The starting design was a 77-residue minibinder whose three helices lay against the ferredoxin component of carbazole 1,9a-dioxygenase from Actinomycetes. All structures and binding effects described here were inferred by computation, and none was observed experimentally.

Target sequence: MNRHSAGQSTPVRVATLDQLKPGVPTAFDVDGDEVMVVRDGDSVYAISNLCSHAEAYLDMGVFHAESLEIECPLHVGRFDVRTGAPTALPCVLPVRAYDVVVDGTEILVAPKEAD

Starting binder: GKSYSEEEKKEFAEFMKKANEVTYKELLKYAGGNEEKAKEAQKAVLKAKLEALKKRPKSPNIKIIYDSLAAWLEKLN

A model of the two together, with the target as the first chain:
Amino acid sequence: MNRHSAGQSTPVRVATLDQLKPGVPTAFDVDGDEVMVVRDGDSVYAISNLCSHAEAYLDMGVFHAESLEIECPLHVGRFDVRTGAPTALPCVLPVRAYDVVVDGTEILVAPKEAD
Amino acid sequence: GKSYSEEEKKEFAEFMKKANEVTYKELLKYAGGNEEKAKEAQKAVLKAKLEALKKRPKSPNIKIIYDSLAAWLEKLN
């Protein structure tokens, strides 16, 4: 039984670090949200998997490790994976970013702030 | 969802080619330069993405992405 997440969320375990190939974005369910998670070395980032413009899924896009950007598959716009901020046109609206904690090898994801 | 023209489908196919090339470079680094291991890892990634797409509501977006990934996987076999 999943906990209700209104106002305060329990982090959701999505994978172990070894289950994520570096540079390969993957989508997970985090309390009903579809969240794209990507590993760069020992760092892990999570943002909403849904591009707001084209109903595109960011896990099907391209992760650019040198700039920490995810490129949308349908419109080639980009988002910063750390913040969800748009970084290249035509994307102009941010996507939600998530908090990530790596506890041992466990990757835990939660909404930022008391969402 | 949105339906796609033949021109948009071609643009998406070209994007997917670029995407697979970028992903391969990252997998090759992860494999320590071993191309055989990188190719096997790429096949595994494509298979996992195809499985993920099967779980999503059907739409023109999903079909275009699925067909492109399936074609790419076939080229690697």

Helix 1 ran from the target's Pro73 and Leu74, across Val62, to the loop containing Lys21 and Gly23. Helices 2 and 3 converged on the target's Met60, while binder Arg56, in the loop between them, formed salt bridges with target Glu34 and Asp59. Each step modified the incumbent, the best design up to that point.

The first replacement, E26H, changed a helix 1 glutamate resting against the target's Gly23. The bottom line was greatly improved predicted binding, and the variant became the incumbent. Histidine kept that contact and added a hydrogen bond to the backbone of target Phe63, a plausible anchor for this end of the helix.

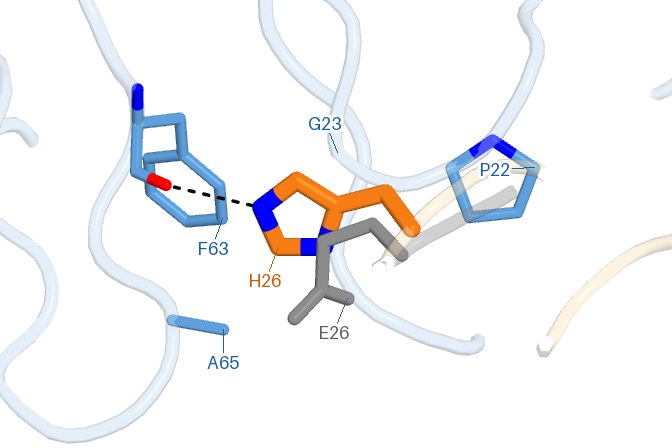
E26H near Gly23 and Phe63, with the old side chain gray, the new one orange and target residues blue. These views use one predicted model apiece and draw its polar contacts as dashes; the text follows the consensus of the predictions, so the two can differ.

F12L replaced a helix 1 phenylalanine that touched target Leu74. Affinity was estimated to be higher than the incumbent's, and the leucine was kept. It reached both Pro73 and Leu74, suggesting that a smaller, branched hydrophobe fitted this target loop more comfortably.

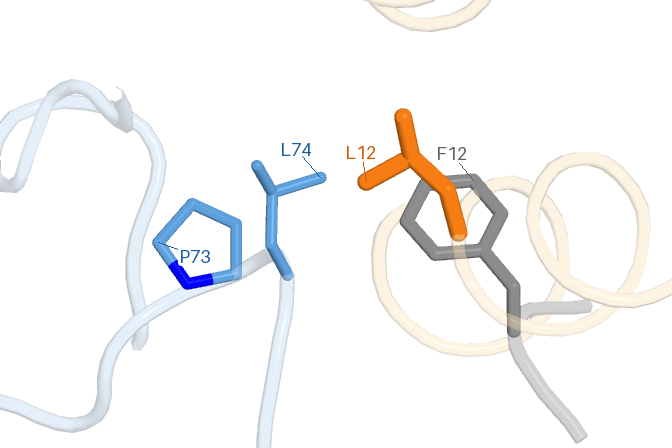
F12L beside the target's Pro73 and Leu74.

The next step combined F15S, I65Y and L69H. In helix 1, Phe15 covered target Gly61, Val62 and Glu71 through Pro73; in helix 3, Ile65 met target Met60 and Leu69 grazed it. The modelled hold tightened, and all three were carried forward. Ser15 hydrogen-bonded to the target's Pro73 backbone, Tyr65 spanned its Tyr57 and Met60, and His69 settled against Met60. Binder Glu8 also gained a hydrogen bond to target His75. No single replacement could be given the credit.

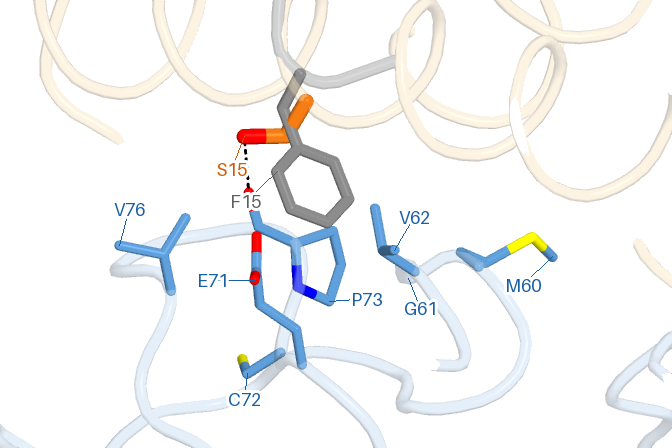
F15S among target residues including Val62, Glu71 and Pro73.

Y65M then took that tyrosine away from target Tyr57 and Met60. The result was much poorer predicted binding, so Tyr65 stayed. Methionine touched target Ala56 and Tyr57 but missed Met60, and the binder's Tyr4 and His26 lost their hydrogen bonds. A broad, rigid ring probably bridged this patch better than a flexible chain.

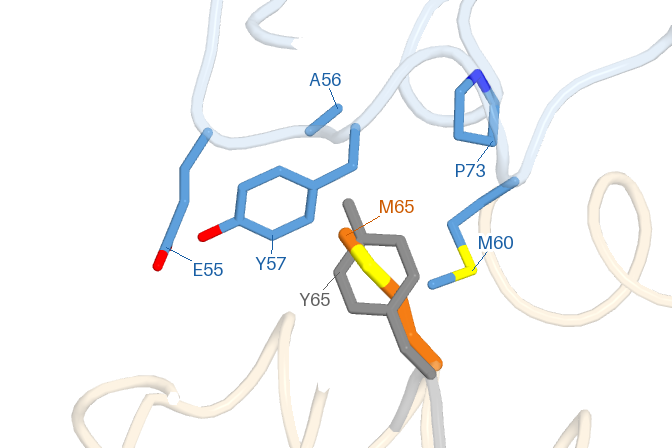
Y65M with the target's Ala56, Tyr57 and Met60.

E8Y altered the helix 1 glutamate that lay against target Leu74 and hydrogen-bonded to His75. Estimated affinity fell far below the incumbent's. Tyrosine retained only Leu74, and binder Tyr4 lost its contacts too. Losing the polar link to His75 was a likely cost, perhaps compounded by crowding between the two tyrosines.

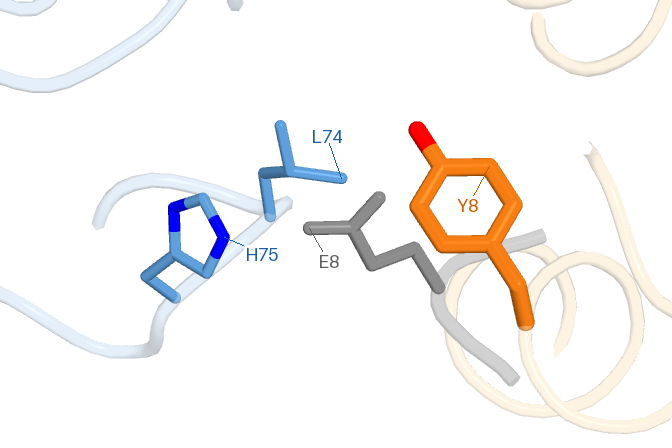
E8Y beside the target's Leu74 and His75.

E8T, T23Q and H26Q came together in helix 1, where Glu8 engaged target Leu74 and His75, Thr23 touched Val24, and His26 met Gly23 and Phe63. The computed hold loosened sharply. Contacts with Leu74, Val24 and Gly23 survived, but the hydrogen bonds to His75 and Phe63 did not. Those losses may explain the result, though the three effects could not be separated.

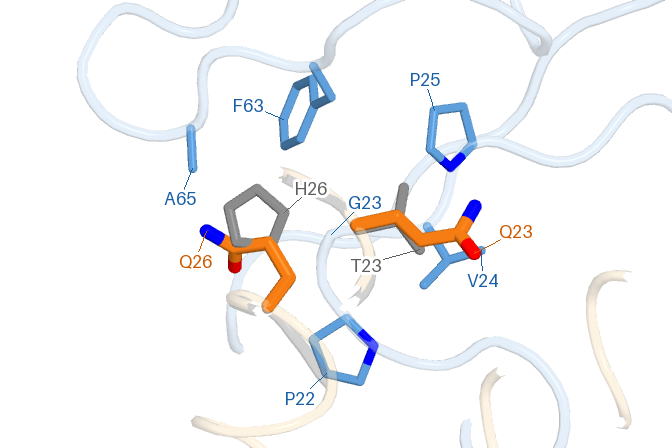
H26Q and T23Q near the target's Gly23, Val24 and Phe63.

V22L lengthened a helix 1 side chain seated on target Val62. The prediction was for much poorer binding. Leucine only brushed Val62 and Phe63, and binder His26 lost its hydrogen bond, as though the extra length had disturbed the seating of the helix.

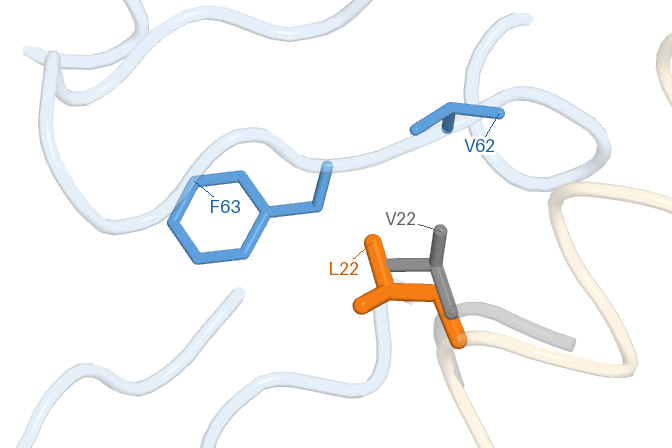
V22L opposite the target's Val62 and Phe63.

K49H replaced a helix 2 lysine that hydrogen-bonded to the backbones of target Pro25 and Asp59 and paired with the latter's carboxylate. This variant's affinity was estimated to be far lower than the incumbent's. Histidine kept the Pro25 bond and touched target Met60, but both Asp59 interactions went, as did binder His26's hydrogen bond. Shorter and mostly neutral, histidine presumably lacked the reach and charge for this site.

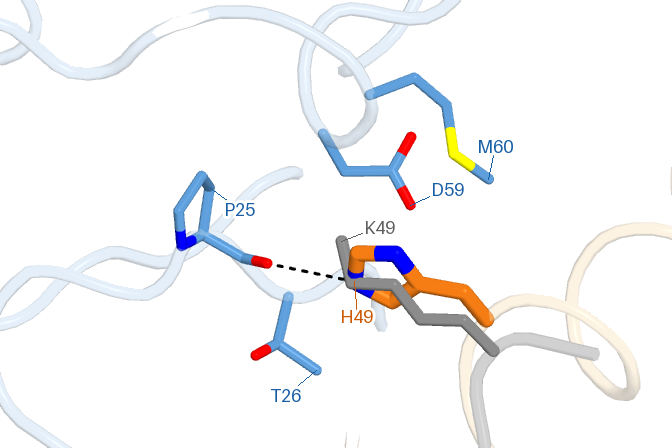
K49H with the target's Pro25, Asp59 and Met60.

S15Y returned a ring to the position where serine bonded to the target's Pro73 backbone. The modelled hold loosened, and serine remained. Tyrosine made extensive contacts, including hydrogen bonds to target Glu71 and the Val62 backbone, yet binder Lys18 and Ala19 came away from Val62. Its bulk may have propped the helix off the surface, costing more than the new contacts returned.

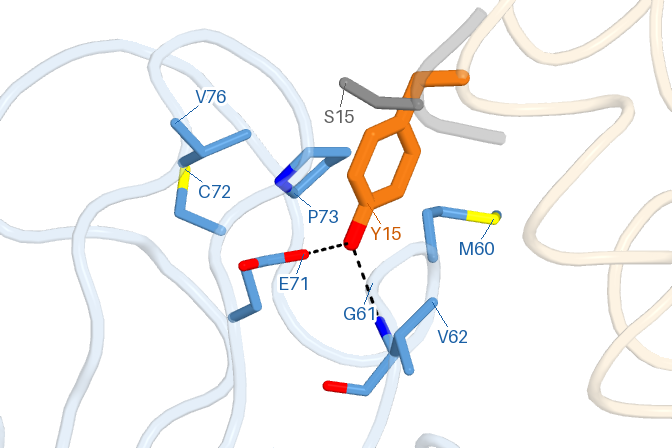
S15Y among the target's Val62, Glu71, Pro73 and Val76.

Y4M changed a tyrosine in the binder's N-terminal loop that leaned on target Leu74 and hydrogen-bonded to the Glu55 backbone. Predicted binding came out much poorer. Methionine, lacking both ring and hydroxyl, scarcely reached Leu74 and lost the bond. New hydrogen bonds from binder Asn61 and Tyr65 to the target's backbone apparently did not compensate.

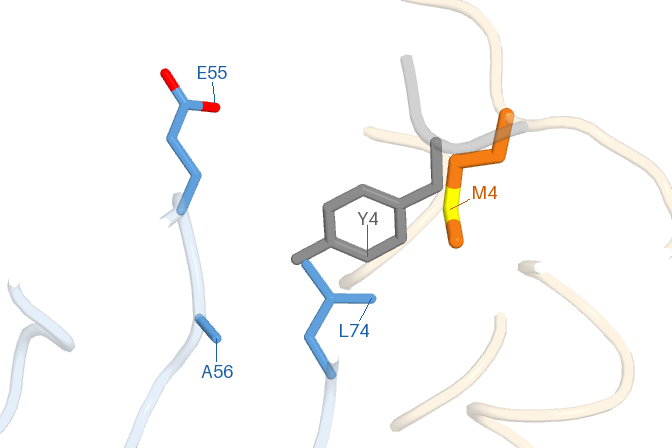
Y4M near the target's Glu55 and Leu74.

A19L enlarged a helix 1 alanine lying against target Gly61 and Val62. Computed affinity was far below that of the incumbent. Leucine contacted target Met60 instead, and binder His26 again lost its hydrogen bond. The helix probably passed too close here to accommodate much more than a methyl group.

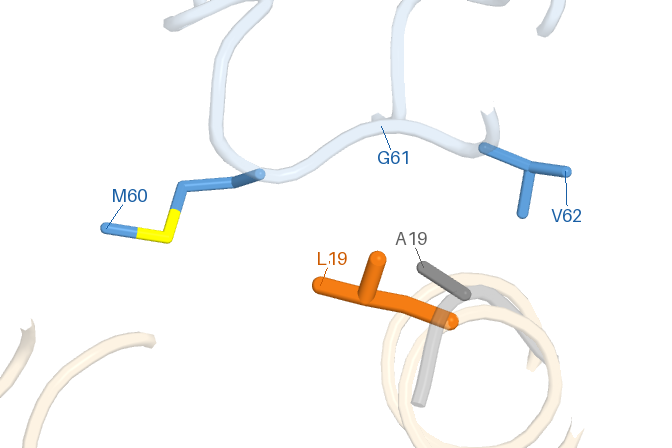
A19L facing the target's Met60, Gly61 and Val62.

Y30K replaced the helix 1 tyrosine that rested on target Lys21 and Pro22. The expected hold weakened greatly, and no reliable bound arrangement emerged. There were thus no new contacts to interpret, but trading an aromatic surface for a positive charge beside Lys21 was plausibly unfavorable.

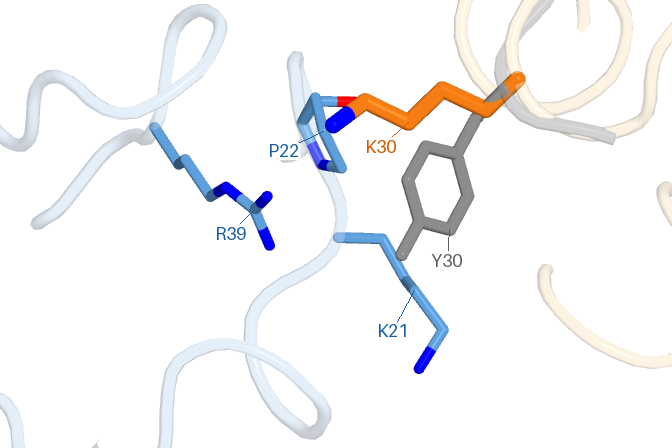
Y30K laid onto the incumbent's pose, with target Lys21, Pro22 and Arg39.

Another step joined A19E, V22A and Y65M. Ala19 and Val22 had shared the target's Val62, while Tyr65 covered its Tyr57 and Met60. The outcome was much poorer predicted binding, and the binder could not be placed with confidence. Burying a carboxylate at position 19 could have hurt, but Y65M had already been costly alone, leaving the other two contributions uncertain.

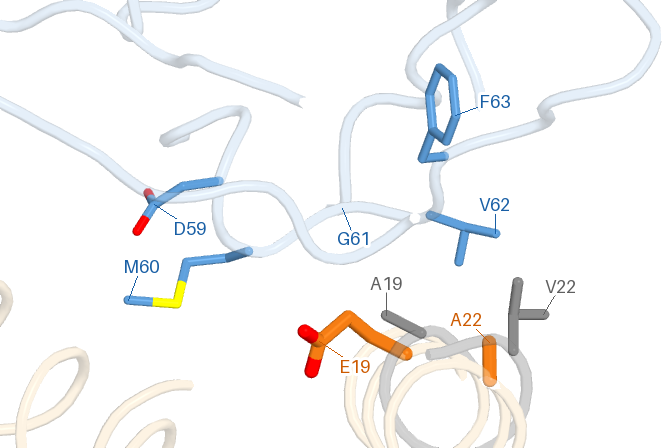
A19E and V22A near the target's Gly61, Val62 and Phe63.

R56V exchanged the loop arginine that paired with target Glu34 and lay against Tyr57. Affinity was estimated at far less than the incumbent's, with no dependable pose to inspect. Valine cannot form a salt bridge and was probably too short to cover the ring.

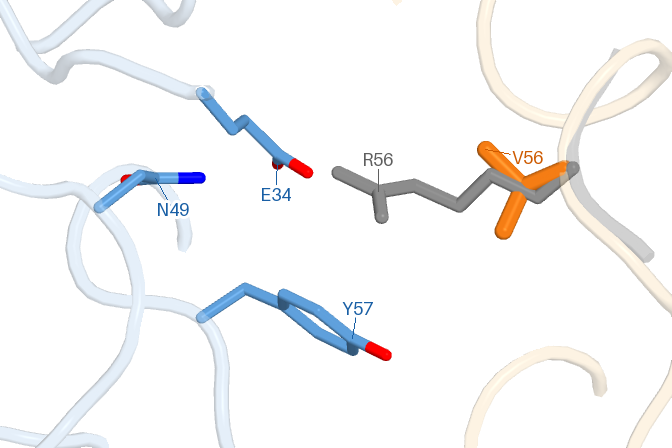
R56V laid onto the incumbent's pose, with target Glu34, Asn49 and Tyr57.

T23L changed the helix 1 threonine touching target Val24. The binder's predicted grip slackened markedly. Leucine still touched Val24, so the contacts did not explain the loss.

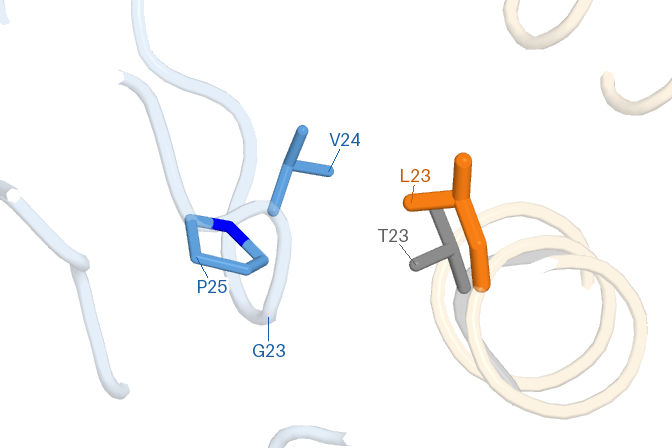
T23L beside the target's Gly23, Val24 and Pro25.

L27F put a ring where a helix 1 leucine met target Lys21 and Val24. The bottom line was much poorer computed binding. Phenylalanine kept both partners, but neighboring His26 lost its bond to target Phe63, possibly because the larger group shifted the helix.

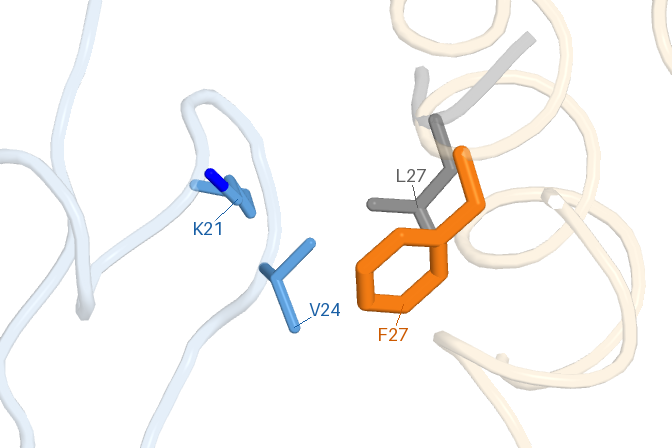
L27F against the target's Lys21 and Val24.

The best design overall was therefore the incumbent from the third step, carrying F12L, F15S, E26H, I65Y and L69H. It had a confidently modelled interface and was predicted to bind far better than the start.

Final binder: GKSYSEEEKKELAESMKKANEVTYKHLLKYAGGNEEKAKEAQKAVLKAKLEALKKRPKSPNIKIYYDSHAAWLEKLN

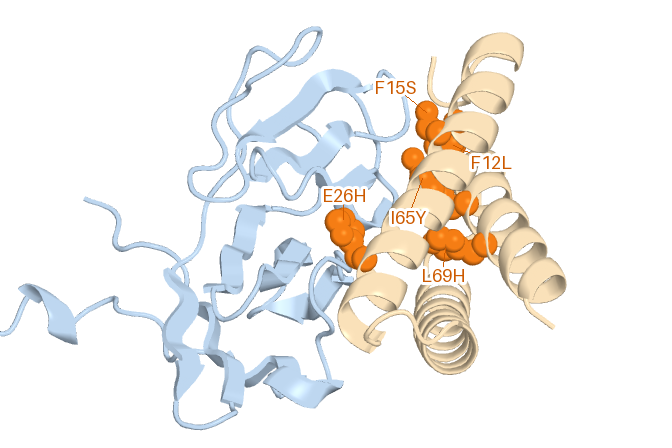
The final complex, with the target pale blue, the binder pale orange and side chains that differ from the start as orange spheres.

Against this target, the predictions favored a closely seated helix 1, with small Ser15 and Ala19 and compact Val22 over the target's Pro73, Gly61 and Val62. On either side, binder Leu12 met Pro73, while Thr23, Leu27 and aromatic Tyr30 covered the target loop from Lys21 to Val24. They also favored polar groups with the reach to find specific target partners: Tyr4 to the Glu55 backbone, Glu8 to His75, and His26 to the Phe63 backbone. Long, positive side chains at binder positions 49 and 56 suited the target's Asp59 and Glu34, and a ring at 65 suited its Tyr57 and Met60, accompanied by His69, which was never tested alone.

The predictions argued against added bulk at binder positions 15, 19, 22, 23 and 27, against removing either positive charge, and against swapping the interface tyrosines for flexible chains. Several unfavorable replacements elsewhere also cost His26 its hydrogen bond, so a side chain was best judged by its effect on the whole interface.